Designing an antibody Fv against the S4 RNA-binding domain of tyrosine--tRNA ligase

The target is the S4 RNA-binding domain of Nitrobacter winogradskyi tyrosine--tRNA ligase: AGVLALFVKAGLVASNGEARRQIKGGGLRVNDVAVADDKMVLTPDHLTPEGVIKLSMGKKRHVLLRPA

The starting Fv, with VH and VL each numbered sequentially, is: VH: EVQLEESGPELVRPGTSVKISCKASGYTFTDYQIGWVKQRPGHGFEWIGDIIIGLGFVTNNEKFRGKAILTADTSSSTAYMQLSSLTSEDSAVYFCARRDTDTGALDYWGQGTSVTVSS VL: DIVLTQAAFSNPVTLGASASISCRSSKSLSDDDSPPRLYWYLQKPGQSPQLLIYQASNRYSGAPDRFSGSGSGTDFTLRISRVEAEDVGVYYCAQGNDFPVTFGGGTKLEIK

Folding the sequences together gives this model.
């Protein structure tokens, strides 16, 4: 899944446009690593050993995603 | 018209499992999240978790990880919550609700499913 | 976890009068560029909750225009102008700023 869709569908940003703006400002992180490329695609390799992907918007907003 | 219809009431014994269904209609199921909320008298509402239908991910309240498993079937537009290892603390009304990803709000709610766990 | 505090009962109101219901958060819900993720729901007797206000101050299109929300930081208020008999129920605030999502304990609106 694409990184923009993940952040929008997870409710951390309202639109792909907002997600792109946040990426340019360094405001989005995946597993605590800043997203640099708005075309980034998440794969099963992004799952931590605990089986999650952590999404962050800014300093305070975090979501842990698990495969359904 | 958006509707969420939950399965009927459950009277179950401790230690068993129950699976509650939430059938959605009137909108594109994969465009929204389905959230699940527990209501007990004296304990208010507790958020259990959301399933992000279009991406196949869940986000859980850690308190309910292991207790509640959230799934969905896009072909039937139905979300499910399975509760396991039931105890009297699980007796409650359980709501599913649609979460608008733009606002974060639960804008349409199911009618609630009563689960009663008795010995 | 963020605790949302509400009084269990509103002051009783006369039909047609205004009412206010408060919600206090244990942690600021203010973010630099985002509205507070603070919501108001009404649960009428025997019914499912219904959304009234989203993101602190935006009225949901399905809610009557006599409902309004305000507040920032830790203090939030739901205001009901011209209270009607159908407004009886329990009003809950909820927040989505921090996970887990949490709800206030609810405030029962009473008509005298």
């Amino acid at each position: 899944a694409g990184v923009l869709a993940l952040f929008v569908k997870a409710g951390l940003v309202a639109s792909n446009g907002e997600a792109r703006r946040q990426i340019k400002g360094g405001g989005l992180r995946v597993n605590d690593v800043a997203v640099a490329d708005d075309k980034m695609v998440l794969t099963p390799d992004h799952l931590t050993p605990e089986g999650v992907i952590k999404l962050s918007m800014g300093k305070k907003r975090h979501v842990l995603l698990r495969p359904a | 018209e958006v509707q969420l219809e939950e399965s009927g009431p459950e009277l179950v014994r401790p230690g068993t499992s129950v699976k509650i269904s939430c059938k959605a209609s009137g909108y594109t199921f994969t465009d929204y999240q389905i959230g699940w909320v527990k209501q007990r008298p004296g304990h208010g509402f507790e958020w259990i978790g959301d399933i992000i239908i279009g991406l196949g991910f869940v986000t859980n309240n850690e308190k309910f990880r292991g207790k509640a498993i959230l799934t969905a079937d896009t072909s039937s537009s139905t979300a499910y919550m399975q509760l396991s290892s039931l105890t009297s603390e699980d007796s409650a009304v359980y709501f599913c609700a649609r979460r608008d990803t733009d606002t974060g709000a639960l804008d349409y709610w199911g009618q609630g499913t009563s689960v009663t766990v008795s010995s | 976890d963020i605790v949302l505090t509400q009084a269990a009962f509103s002051n009783p109101v006369t039909l047609g009068a205004s009412a206010s219901i408060s919600c206090r958060s244990s942690k600021s819900l203010s973010d630099d560029d985002s509205p507070p993720r603070l919501y108001w729901y009404l649960q009428k007797p025997g019914q499912s909750p219904q959304l009234l206000i989203y993101q602190a101050s935006n009225r949901y299109s399905g809610a009557p225009d006599r409902f309004s929300g305000s507040g920032s930081g830790t203090d939030f208020t739901l205001r009901i102008s011209r209270v009607e008999a159908e407004d009886v129920g329990v009003y809950y605030c909820a927040q989505g700023n921090d996970f887990p999502v949490t709800f206030g304990g609810g405030t029962k609106l009473e008509i005298k």

All structures and binding outcomes here are computed predictions, not measurements.

Round 1. VH F57->H + VH V58->R probably impairs binding. In the starting design, VH F57 lies against a largely hydrophobic patch formed by target L6, I53, L65, R66 and P67, while VH V58 pairs its backbone with target R66. The variant has no reliable placement on the target. Histidine may be too polar for the patch, and arginine may be repelled by target R66, but the two effects cannot be separated. The starting design stays.

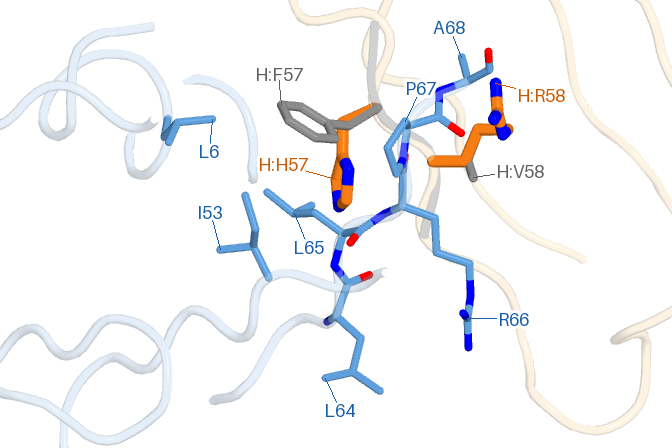
VH F57->H + VH V58->R is laid onto the earlier pose near target L6, I53, L65 and R66, with old side chains gray, new ones orange and target residues blue. The close-ups each come from a single predicted structure, whose polar contacts are dashed; the description keeps to bonds found in a majority of the models.

Round 2. Once VH L55->M + VL R37->K is made, the predicted interaction is about as strong as in the starting design. Methionine keeps the leucine's contacts with target L6 and K9 and also reaches A1 and A5. VL K37 loses the arginine's hydrogen bond to the target G11 backbone and its packing on target R61, yet still sits near that like charge. A gain may cancel a loss, or neither may matter much. Neither change is kept.

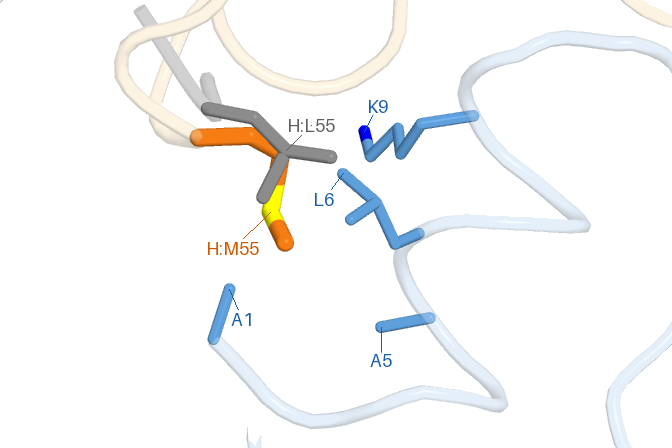
VH L55->M is shown with target A1, A5, L6 and K9.

Round 3. Following VH T59->I + VL D98->E, the binder is expected to hold the target more tightly. VH T59 hydrogen-bonds to the target L64 backbone, whereas isoleucine nestles against target A10, V63 and L65, a nonpolar surface suited to its branched hydrocarbon. VL D98 only grazes target K60, and its replacement makes no lasting contact. Elsewhere, VL S34 gains a hydrogen bond to target E18 and VH F57 loses some packing. The isoleucine is the likelier contributor, although it is not tested alone. Both changes carry forward.

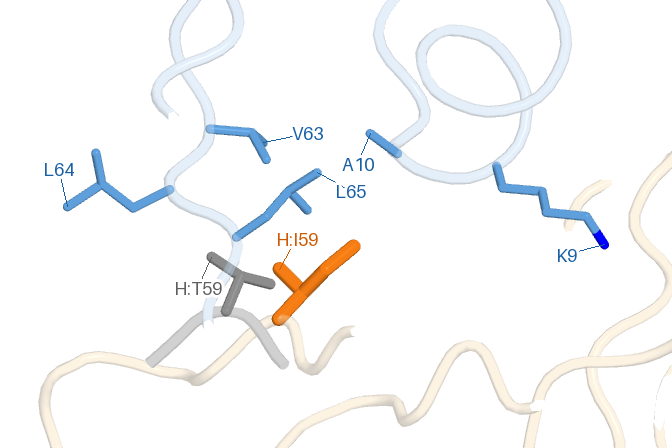
VH T59->I is shown with target A10, V63, L64 and L65.

Round 4. In the model, VH Q33->Y looks like a downgrade. The glutamine makes only glancing contact with target K9, and the tyrosine variant settles into no dependable pose. A large, rigid ring may not fit here, but the contacts do not establish a cause. The glutamine stays.

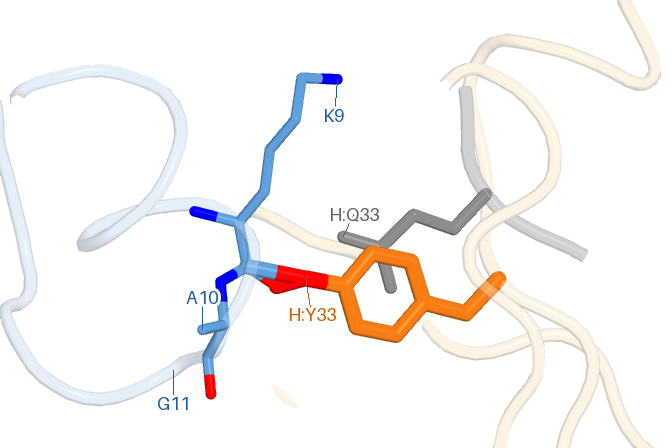
VH Q33->Y is shown with target K9, A10 and G11.

Round 5. The VH T101->D variant is predicted to be a better binder than the best design so far. Threonine already touches and hydrogen-bonds to target K9, on a helix. Aspartate keeps the packing and forms a salt bridge, so charge pairing is the probable source of the gain. VH Q33 also picks up a hydrogen bond to the backbone of that lysine, while VH I59 slips off target A10. The change is kept.

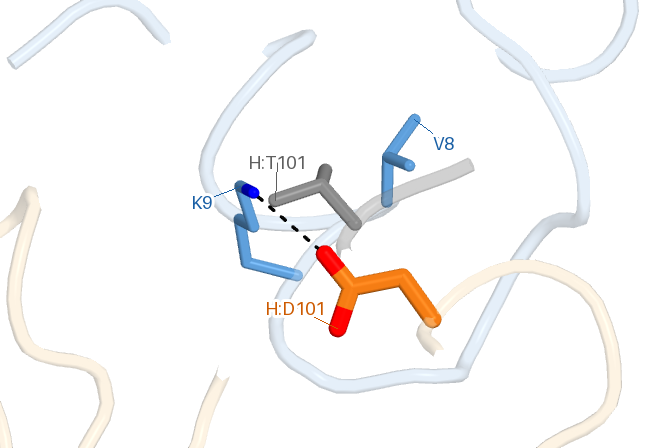
VH T101->D is shown with target V8 and K9.

Round 6. VH I59->V probably weakens binding. Isoleucine spans target V63 and L65, but valine, shorter by a carbon, reaches only V63. A salt bridge between VL D31 and target R61 also disappears. This isolated change suggests that the position needs enough length to cover the nonpolar face of the target strand. Isoleucine is retained.

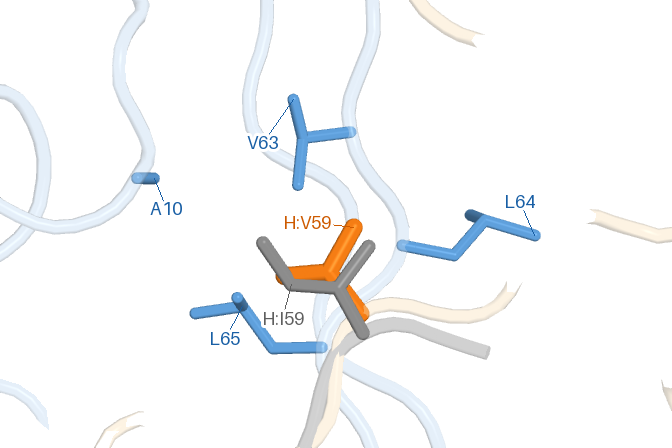
VH I59->V is shown with target A10, V63 and L65.

Round 7. Once VH D101->P is made, the modelled interaction is undermined. The salt bridge to target K9 is gone, and proline merely brushes target V8 and K9. VH Q33 loses its hydrogen bond as well. Proline may also constrain the CDR-H3 loop, but the result agrees with round 5 in pointing to the value of a negative charge here. Aspartate stays.

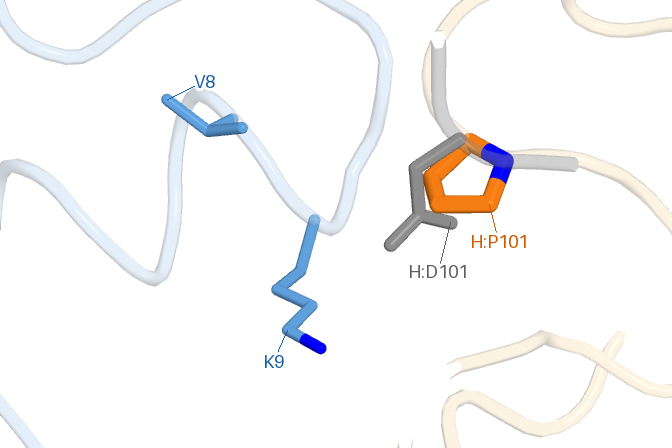
VH D101->P is shown with target V8 and K9.

Round 8. Following VH D31->N, the binder is expected to hold the target about as tightly as the best design so far. Both residues hydrogen-bond to target K9 through their own backbone, which may be why the side-chain charge matters little. On the other chain, VL D31 loses its salt bridge to target R61 without evident cost. The change is not adopted.

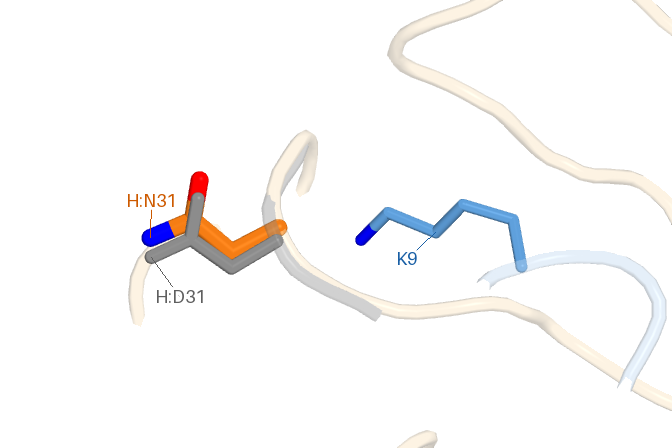
VH D31->N is shown with target K9.

Round 9. In the model, VH Q33->I looks like a wash. Glutamine's hydrogen bond to the target K9 backbone gives way to packing against that residue, and VH I59 regains target A10. The nonpolar contacts seem to make up for the polar one, so this position can accept either chemistry. Glutamine remains.

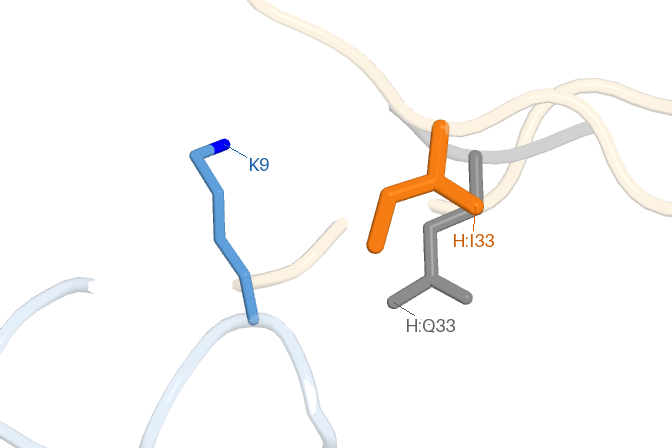
VH Q33->I is shown with target K9.

Round 10. The VL D31->F variant is predicted to bind better than the best design so far. The salt bridge to target R61 is replaced by a phenyl ring resting against the arginine. VH I59 again reaches target A10, while VH F57 leaves target R66. Arginine's flat guanidinium group and aliphatic stem both suit an aromatic partner, which may offer more than a charge pair competing with water. The change carries forward.

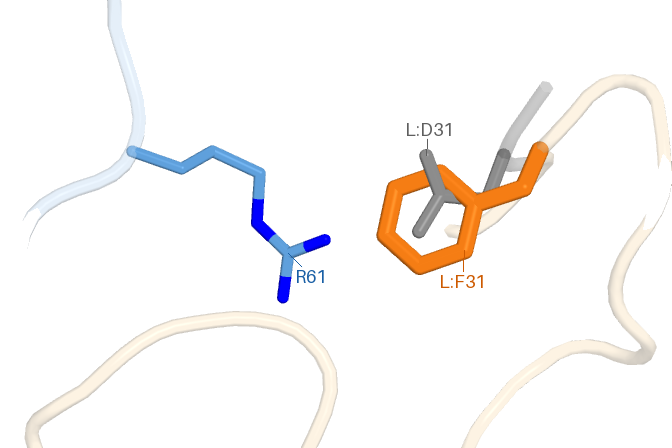
VL D31->F is shown with target R61, the old binder laid onto the new pose.

Round 11. VH F57->K probably impairs binding severely. Phenylalanine covers target L6, I53 and L65, and with lysine no credible complex emerges. Trading a ring for a flexible, charged chain presumably leaves that hydrophobic patch without a suitable partner. Unlike round 1, this round isolates the position and shows its sensitivity. Phenylalanine stays.

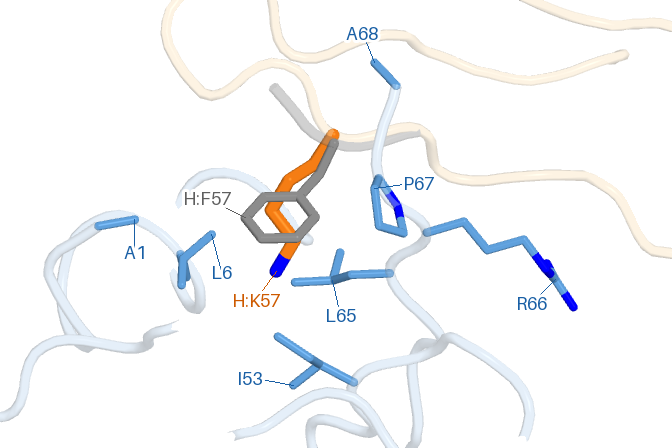
VH F57->K is laid onto the earlier pose near target L6, I53 and L65.

Round 12. Once VH Q33->K + VH F57->Y + VL F99->V is made, the predicted interaction is strengthened. VH K33 preserves the hydrogen bond to the target K9 backbone. VH Y57 keeps a ring on target L6, I53 and L65 and extends to P67. VL V99 only skims target H62 and V63, whereas the phenylalanine sat against V63. In addition, VH D31 hydrogen-bonds through its backbone to target K9, and VL N97 gains a hydrogen bond to target R61. Broader aromatic packing and these bonds may all help, but no single change can be credited. All three are kept.

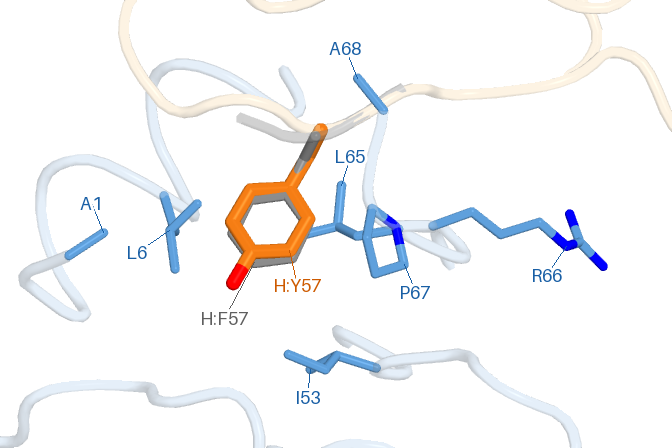
VH F57->Y is shown with target L6, I53, L65 and P67.

Round 13. Following VL N97->G, the binder is expected to hold the target about as well as the best design so far. Asparagine hydrogen-bonds to target R61 through both backbone and side chain, while glycine scarcely meets it. VL F31 also loses contact with target M57. The contacts do not explain why these losses cost so little. Asparagine is retained.

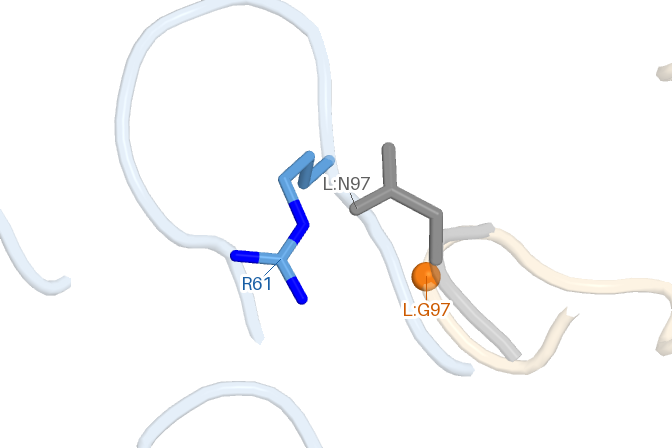
VL N97->G is shown with target R61.

Round 14. In the model, VH I59->G + VH D101->W + VL S34->H looks like a major downgrade. Glycine gives up the packing on target A10, V63 and L65. Tryptophan lies against target V8 and K9 but cannot form a salt bridge. Histidine, replacing a serine at the fringe, adds packing on target A14 and E18 and a hydrogen bond to E18. Elsewhere, VH D31 and VL N97 lose hydrogen bonds. Rounds 6 and 7 suggest that the VH changes do the damage, and any benefit from histidine is hidden. None is kept.

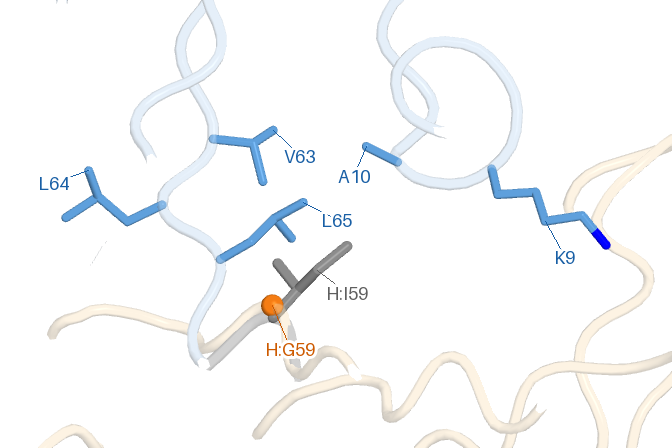
VH I59->G is shown with target A10, V63, L64 and L65.

Round 15. The VH L55->N + VH I59->T variant is predicted to bind far worse than the best design so far. Leucine contacts target A1 and L6, and isoleucine contacts target A10, V63 and L65. With both made polar, the binder has no trustworthy pose. Loss of hydrophobic cover is a plausible cause, though the starting design does find a pose with VH T59, so threonine is unlikely to be the whole explanation. Both changes are discarded.

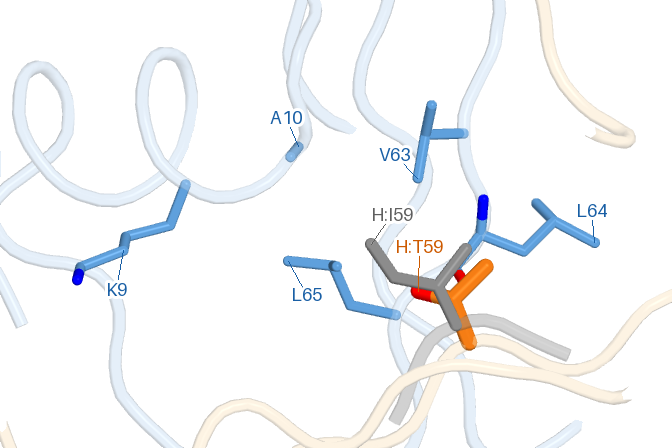
VH I59->T is laid onto the earlier pose near target A10, V63 and L65.

The best design overall comes from round 12 and is predicted, with a confidently modelled interface, to bind far better than the start. It carries VH Q33->K + VH F57->Y + VH T59->I + VH T101->D + VL D31->F + VL D98->E + VL F99->V.

Its sequence is: VH: EVQLEESGPELVRPGTSVKISCKASGYTFTDYKIGWVKQRPGHGFEWIGDIIIGLGYVINNEKFRGKAILTADTSSSTAYMQLSSLTSEDSAVYFCARRDDDTGALDYWGQGTSVTVSS VL: DIVLTQAAFSNPVTLGASASISCRSSKSLSFDDSPPRLYWYLQKPGQSPQLLIYQASNRYSGAPDRFSGSGSGTDFTLRISRVEAEDVGVYYCAQGNEVPVTFGGGTKLEIK

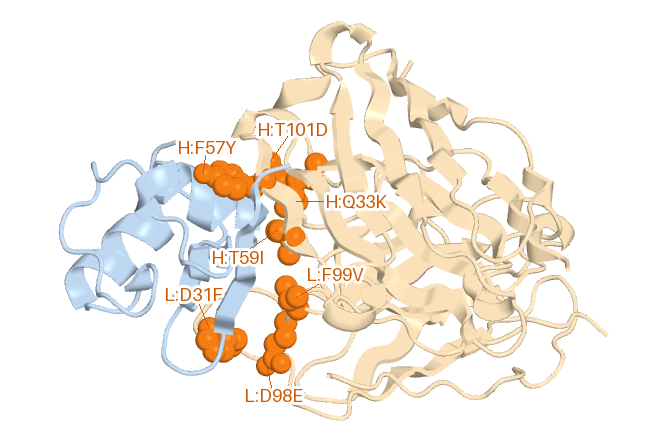
The final complex is shown with the target pale blue, the binder pale orange and side chains that differ from the start as orange spheres.

For this target, the predictions favor a hydrophobic CDR-H2 lying across helix and strand. That means phenylalanine or tyrosine at VH 57 against target L6, I53 and L65, isoleucine at VH 59 against target A10, V63 and L65, and probably leucine or methionine at VH 55 beside target L6. The backbones of VH G56 and V58 pair with target A68 and R66, and VH E62 forms a salt bridge with R66. Other basic residues of the target differ in their preferred partners: K9 favors aspartate at VH 101, while R61 favors phenylalanine over aspartate at VL 31. VH 31, VH 33 and VL 97 allow some variation.

The predictions argue against lysine at VH 57, shorter side chains at VH 59, loss of the negative charge at VH 101 and tyrosine at VH 33. More tentatively, since these changes come only in combination, they also disfavor histidine at VH 57, arginine at VH 58 and asparagine at VH 55.